A tyrosine on one of the target's helices is the landmark of this site, with a patch of leucines and a stretch of polar and charged residues nearby. The target is a CBS domain-containing protein from Nitrospirota, and the binder is a 66-residue minibinder.

Target sequence: MVLVSSCMQKDLAWIGPNLPVSTAASIMRCRGVGSLVVMQDGRMIGIVTERDIVHKVIALHRIPEWTRVAAIMSRSVVSIASSRSLYEAADLMSRARIRHLPVEEADGVVGIFSARDLLRPLAIDDL

Starting binder sequence: SRAAKMKQLRKFGKEIRRLAKGDEDDEEEDEEFDRAFPSDDQLINYLLTKASPLVRAVARDILQNQ

Modelled complex:
Amino acid sequence: MVLVSSCMQKDLAWIGPNLPVSTAASIMRCRGVGSLVVMQDGRMIGIVTERDIVHKVIALHRIPEWTRVAAIMSRSVVSIASSRSLYEAADLMSRARIRHLPVEEADGVVGIFSARDLLRPLAIDDL
Amino acid sequence: SRAAKMKQLRKFGKEIRRLAKGDEDDEEEDEEFDRAFPSDDQLINYLLTKASPLVRAVARDILQNQ
Repeated sequence: MVLVSSCMQKDLAWIGPNLPVSTAASIMRCRGVGSLVVMQDGRMIGIVTERDIVHKVIALHRIPEWTRVAAIMSRSVVSIASSRSLYEAADLMSRARIRHLPVEEADGVVGIFSARDLLRPLAIDDL
Repeated sequence: SRAAKMKQLRKFGKEIRRLAKGDEDDEEEDEEFDRAFPSDDQLINYLLTKASPLVRAVARDILQNQ
């Protein structure tokens, strides 16, 4: 059985809710990730994605330096335990209509698994 | 049972297609999926040979373990 823990990125990328979207975009670029967990007081309170920045900031002509992460983040965050199978992760993402799935362990969020990770093409042909 | 494995595999294939396309109309996409893979053998071949490495690994797990 292929587990989420075997495939997830373990270096959690995160941001505070009161930081600007421009900072979120910089972190996404520097870390090579498409989403950040939004953390406040040691707890996950949301998720913000590249799609959020495009659709809720750029497309609406808002200023990224003046727009806070909390203003565009998704607050109803569905997560999965790292011990769950990739089948369960795919099922959850499909049913919840989400593309980014925070991964939890006993003491909190440890990573993010994404539809892009699941759908990544064969590496042999990319050599 | 084999019937239960194939039901699970077909559900998985539909979920993967929906994730790839991002469409919101699940019924219409599921009908198109069934038309594209009308037999169990066609579905198995697609998921084991043409899907991404992780999708293939999950498909194998379903067929072997349930």

All structures and outcomes here are computed predictions, and experiments might tell a different story.

At the start, the binder's first helix lies across target Tyr87, Ala90, Asp91 and Ser94, while its fourth helix meets target Leu86, Tyr87, Leu118 and the N-terminus. Each mutant makes substitutions in the binder, starting from the best design so far.

## Mutant 1

Outcome of Phe12Trp with Glu24Asp: the complex is predicted to be greatly destabilized. Phe12 rests against target Tyr87 and Ala90, whereas Glu24, in a loop, only grazes target Arg97. The mutant has no reliable placement. The larger indole may not fit, though neither substitution is tested alone.

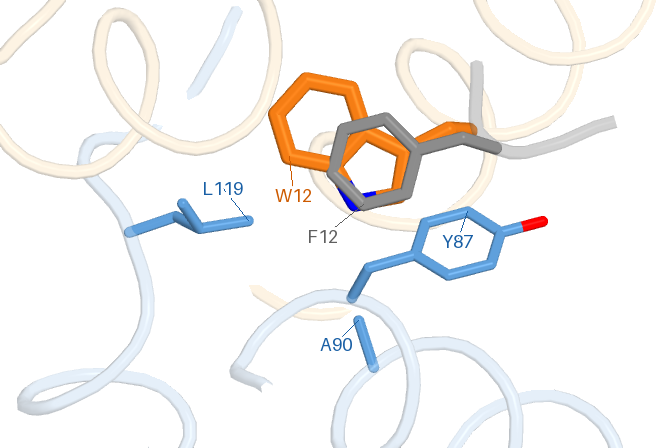
Phe12Trp near target Tyr87, Ala90 and Leu119, with the old side chain gray, the new one orange and target residues blue. Each close-up shows one of several predicted models, with close polar atoms joined by dashes; a bond that most other predictions lack is treated as absent in the text.

## Mutant 2

Consider Lys11His with Glu24Met. Predicted call: enhanced binding. In the first helix, Lys11 forms a salt bridge with target Asp91 but sits near the positive target Arg95. Histidine hydrogen-bonds to Asp91 and, being mostly neutral, plausibly eases the repulsion. Met24 still only grazes target Arg97. Both substitutions are carried forward.

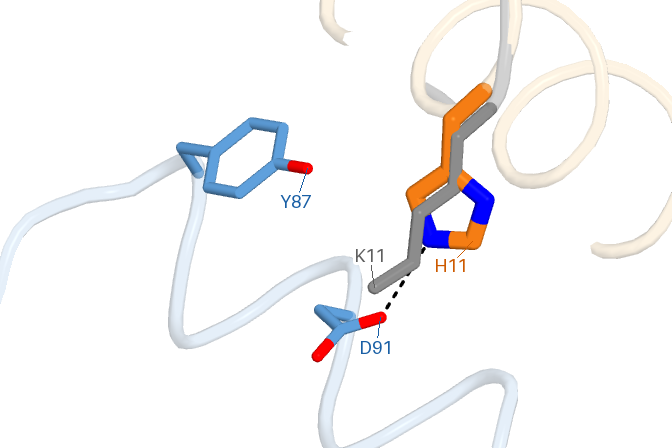
Lys11His beside target Tyr87 and Asp91.

## Mutant 3

Introduce Val58Leu and Asp61Arg, and you get a steep decline in predicted binding. In the fourth helix, Val58 lies against target Leu86 and Tyr87, and Asp61 hydrogen-bonds to the backbone of target Val2. No convincing complex emerges. Leucine may crowd its neighbors, and arginine cannot replace aspartate as a hydrogen-bond acceptor.

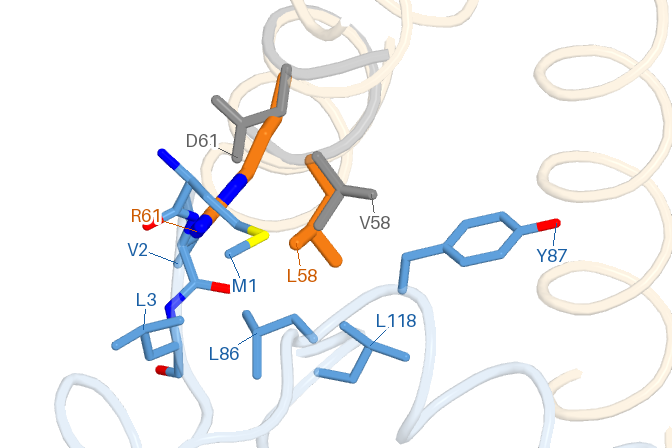
Val58Leu and Asp61Arg, laid onto the earlier pose, near target Met1, Val2, Leu86 and Tyr87.

## Mutant 4

The predicted outcome of Leu54Phe with Asp61Glu is a much less stable complex. Leu54 nestles among target Cys7, Leu86 and Leu118, where a rigid ring could be too bulky. Glutamate keeps the charge at position 61 but may overshoot the target backbone. The mutant's position is uncertain, so both explanations remain guesses.

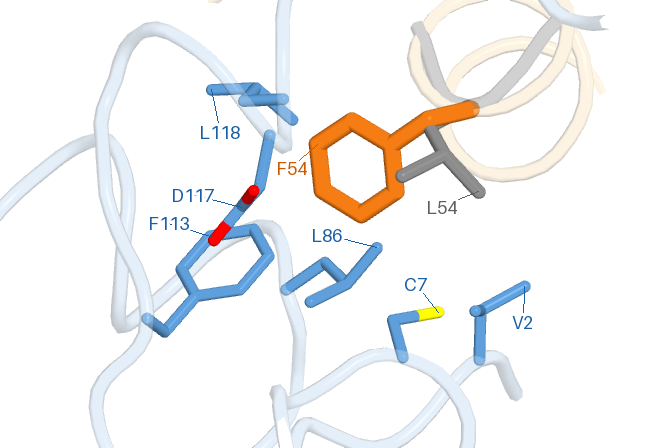
Leu54Phe, superimposed on the earlier pose, among target Cys7, Leu86 and Leu118.

## Mutant 5

Take Asp61Val with Ile62Phe. The prediction is sharply reduced binding. Valine has no side-chain group to hydrogen-bond with the target's N-terminal backbone, and phenylalanine adds bulk where Ile62 meets target Tyr87. Either could explain why the binder finds no dependable placement.

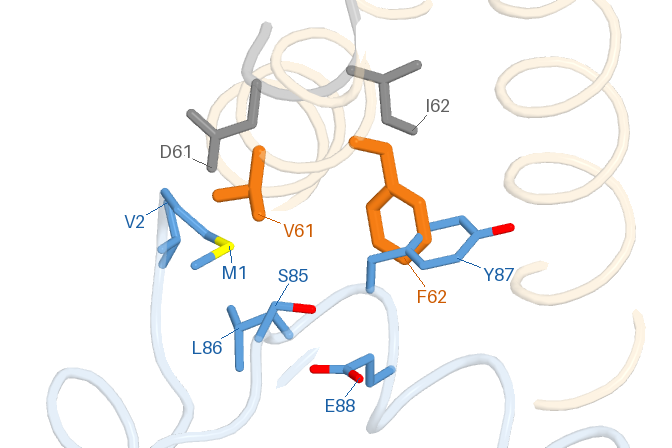
Asp61Val and Ile62Phe, laid onto the earlier pose, near target Met1, Val2 and Tyr87.

## Mutant 6

Introduce Asp25Ile and Val58Ile, and modelled binding declines. Ile58 touches target Leu86 and Tyr87 just as valine does. In the loop, Asp25 has no steady partner, and Ile25 merely brushes target Arg97. These contacts do not explain the loss.

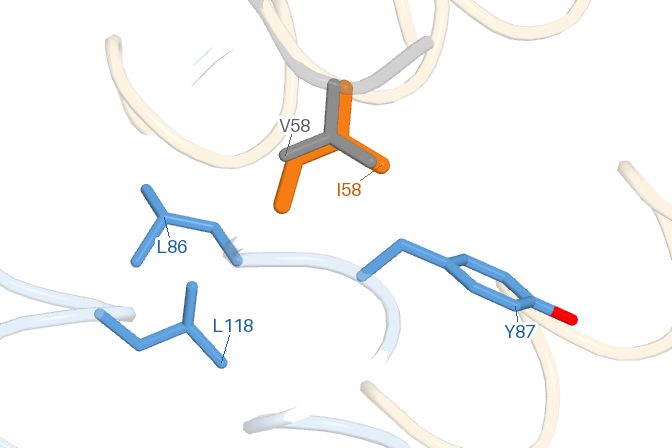
Val58Ile with target Leu86, Tyr87 and Leu118.

## Mutant 7

Outcome of Glu15Ser with Asp26Asn: a complex predicted to be more stable. Glu15 presses against target Asp91 and Ser94, bringing like charges together. The small, neutral serine makes only light contact and probably relieves that repulsion. Position 26, in the second helix, has no steady partner just before or after the change. Elsewhere, binder His11 gains contact with target Tyr87. Both substitutions are kept.

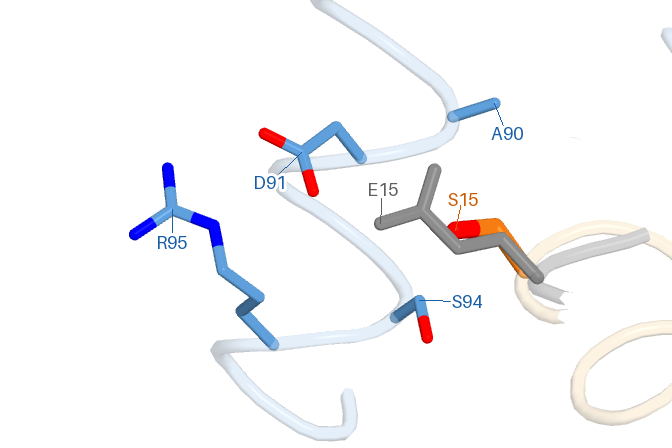
Glu15Ser facing target Ala90, Asp91, Ser94 and Arg95.

## Mutant 8

Consider His11Glu with Leu19Asp. Predicted call: far weaker binding. His11 hydrogen-bonds to target Asp91, and Leu19 sits against target Ala90, Met93 and Ala115. The mutant cannot be placed with confidence. Chemistry suggests trouble at both positions, with one carboxylate facing another acid and the other entering a nonpolar patch.

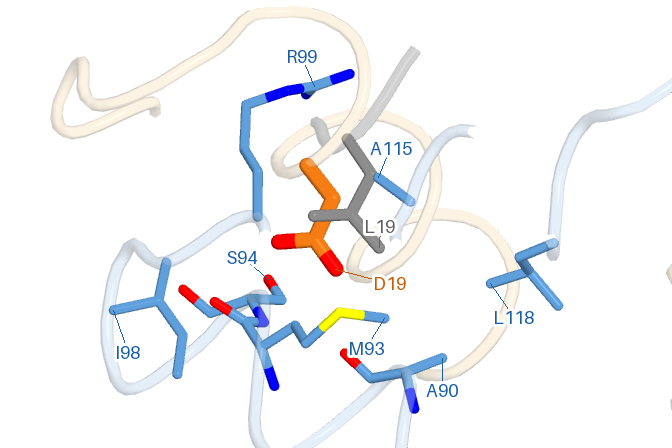
Leu19Asp, superimposed on the earlier pose, near target Ala90, Met93 and Ala115.

## Mutant 9

Introduce Phe12Trp and Arg18Gln, and you get a large drop in predicted binding. Arg18 only skims target Ser94, while Phe12 is seated on target Tyr87 and Ala90. As in mutant 1, no trustworthy arrangement results, which points suspicion at the shared tryptophan.

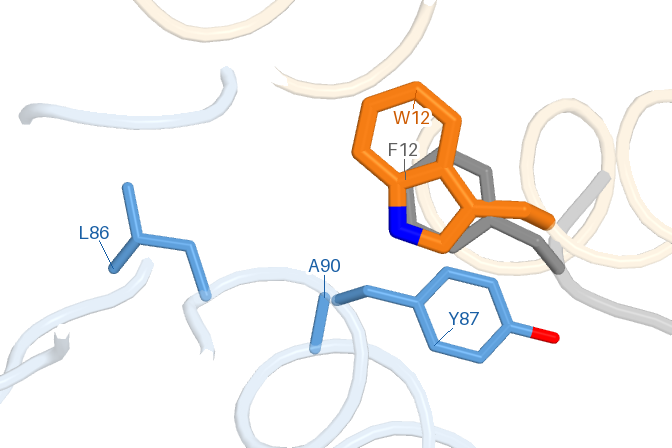
Phe12Trp beside target Leu86, Tyr87 and Ala90.

## Mutant 10

Gln8Met with Ser52Ala leaves the predicted stability of the complex about unchanged. Met8 takes over glutamine's contact with target Tyr87. In a loop, Ala52 stays against target Leu119 but loses serine's hydrogen bond to the backbone of target Leu118. That bond may be dispensable, or methionine may compensate. Neither substitution is kept.

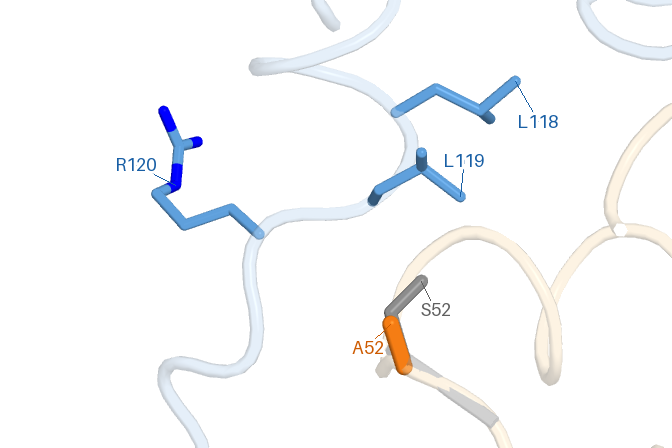
Ser52Ala near target Leu118, Leu119 and Arg120.

## Mutant 11

Take Ala20Trp with Ser52Asp. The prediction is greatly reduced binding, with no well-defined complex. Ala20 just reaches target Leu119, and tryptophan may overfill that space. Aspartate would put a charge by the target's leucines and, unlike Ser52, has no hydroxyl to offer the backbone of target Leu118.

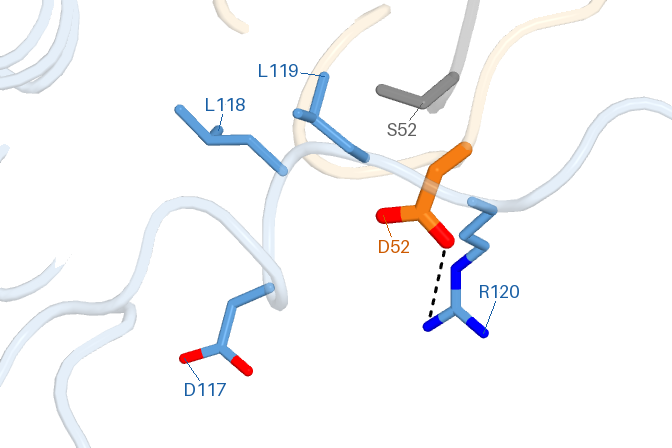
Ser52Asp near target Asp117, Leu118 and Leu119.

## Mutant 12

Introduce Asp25Tyr and Asp61Val, and computed binding falls. In the best design so far, Asp25 now forms a salt bridge with target Arg97, a contact tyrosine loses. Val61 still touches target Met1 but gives up aspartate's hydrogen bond to its backbone. A new salt bridge between binder Asp23 and target Arg51 apparently does not make up the difference.

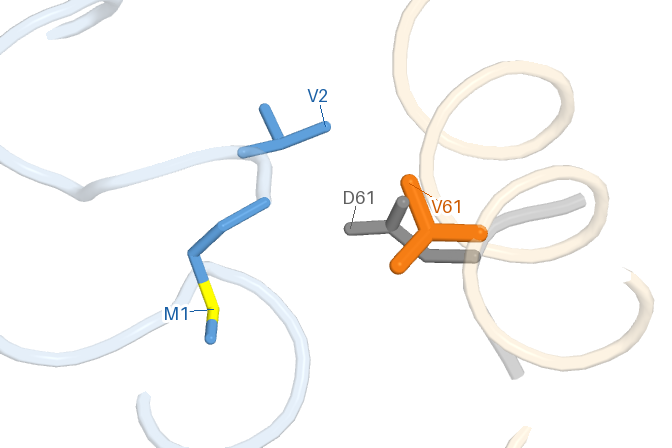
Asp61Val beside target Met1 and Val2.

## Mutant 13

Outcome of Ile16Phe with Ile62Leu: strong destabilization of the modelled complex. Ile16 rests on target Leu118, but phenylalanine meets target Leu119 instead. The binder shifts, and its Ser52 loses hold of both leucines. Since Leu62 preserves the contact with target Tyr87, the ring at position 16 is the likelier cause.

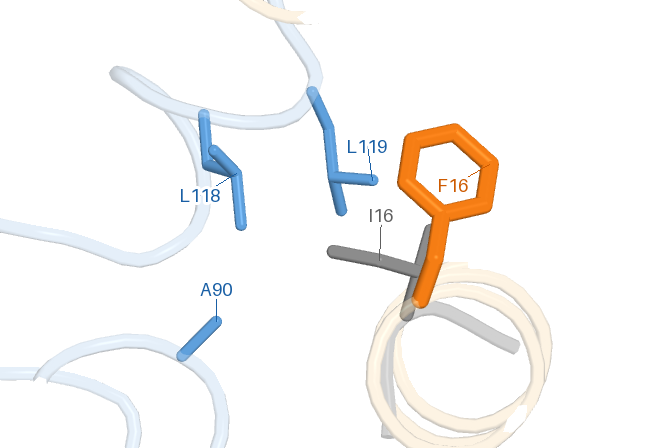
Ile16Phe with target Ala90, Leu118 and Leu119.

## Mutant 14

Consider Ala20Met with Glu29Ala. Predicted call: stronger binding. Methionine settles against target Leu119, which alanine hardly reaches, so a flexible nonpolar chain seems to suit this gap. Binder Ser15 also gains a hydrogen bond to target Ser94. Position 29, in the second helix, has no steady target contact either way, though it could act indirectly. Both substitutions are carried forward.

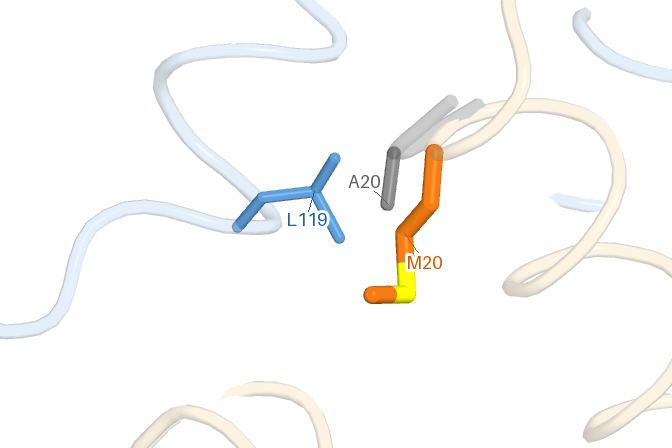
Ala20Met beside target Leu119.

## Mutant 15

Introduce Phe12Leu and Leu54Ala, and you get a severe decline in predicted binding. Leu12 keeps contact with target Tyr87 but loses target Ala90. Ala54 loses target Cys7 and only brushes target Leu86 and Leu118. The smaller side chains probably leave the hydrophobic interface underfilled.

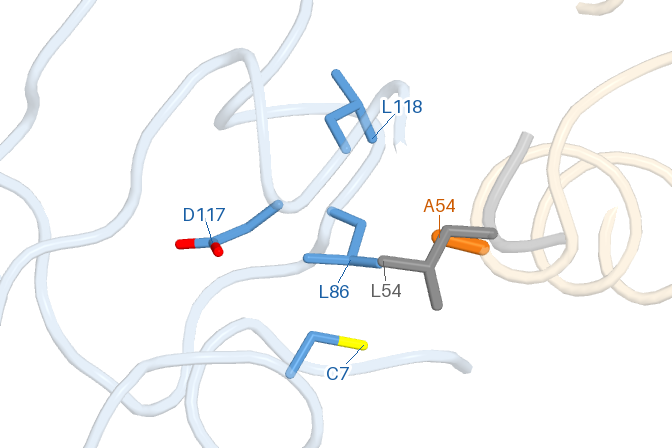
Leu54Ala among target Cys7, Leu86, Asp117 and Leu118.

## Mutant 16

The predicted outcome of Arg18Tyr with Asn26Gln is a less stable complex. By now, Asn26 hydrogen-bonds to target Arg97 and the backbone of target Ser94. Glutamine, one methylene longer, makes neither bond. Tyr18 keeps arginine's contact with Ser94 and adds Arg97, but binder Ser15 loses its bond to Ser94. The lost hydrogen bonds seem to outweigh the added packing.

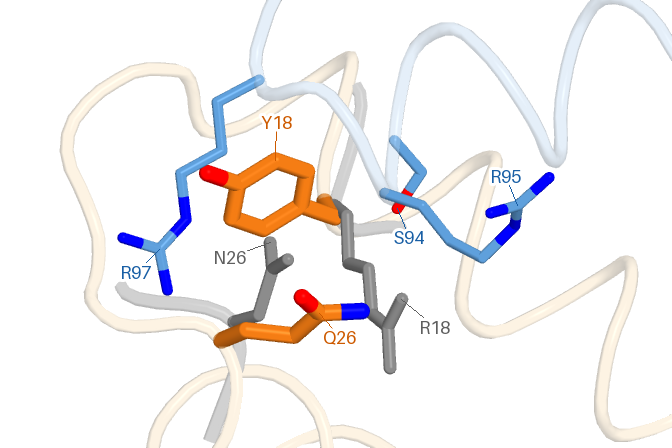
Arg18Tyr and Asn26Gln near target Ser94, Arg95 and Arg97.

## Mutant 17

Take Arg18His with Ile62Met. The prediction is essentially no change in binding. His18 adds a hydrogen bond to target Ser94 as binder Ser15 loses its own, perhaps an even trade. Met62 lies against target Tyr87, as isoleucine does. Neither substitution is kept.

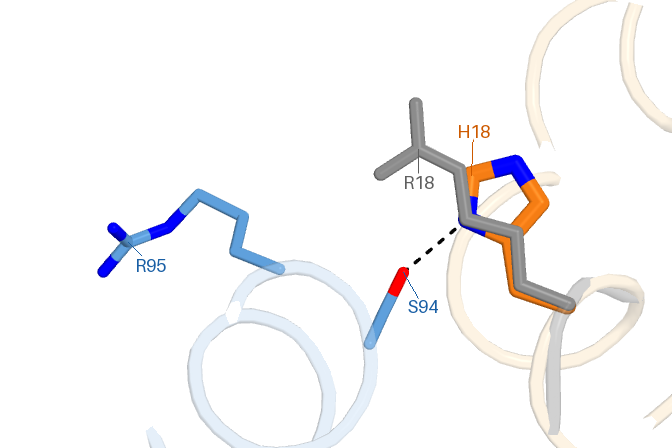
Arg18His beside target Ser94 and Arg95.

## What the target wants

The best design overall is mutant 14, predicted to bind far better than the start. It carries Lys11His, Glu15Ser, Ala20Met, Glu24Met, Asp26Asn and Glu29Ala.

Final binder sequence: SRAAKMKQLRHFGKSIRRLMKGDMDNEEADEEFDRAFPSDDQLINYLLTKASPLVRAVARDILQNQ

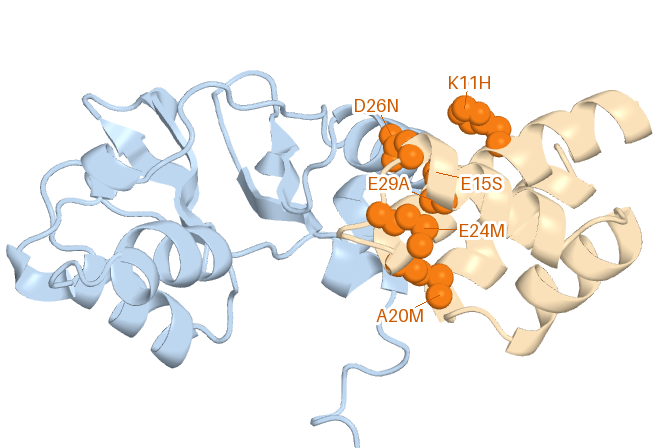
The final complex, with the target pale blue, the binder pale orange and side chains that differ from the start as orange spheres.

The predictions favor a closely fitted hydrophobic center. Binder Phe12, Val58 and Ile62 gather around target Tyr87, binder Ile16, Leu54 and Val55 cover target Leu118, and binder Leu19 lies on target Ala90 and Met93. Methionine appears to suit position 20, reaching target Leu119, and is tolerated at 62.

Around that center, they favor mostly neutral hydrogen-bonding groups: histidine at 11 for target Asp91, serine at 15 for target Ser94, and asparagine at 26 for target Ser94 and Arg97. Aspartate at 61 holds the target's N-terminal backbone, and every mutant replacing it fares worse.

Because substitutions come in pairs, these individual preferences are inferences. With that caution, the predictions argue against enlarging positions 12, 16, 54 or 58, shrinking 12 and 54 together, and placing acidic side chains next to target Asp91 or against the nonpolar surfaces that binder positions 19 and 52 face.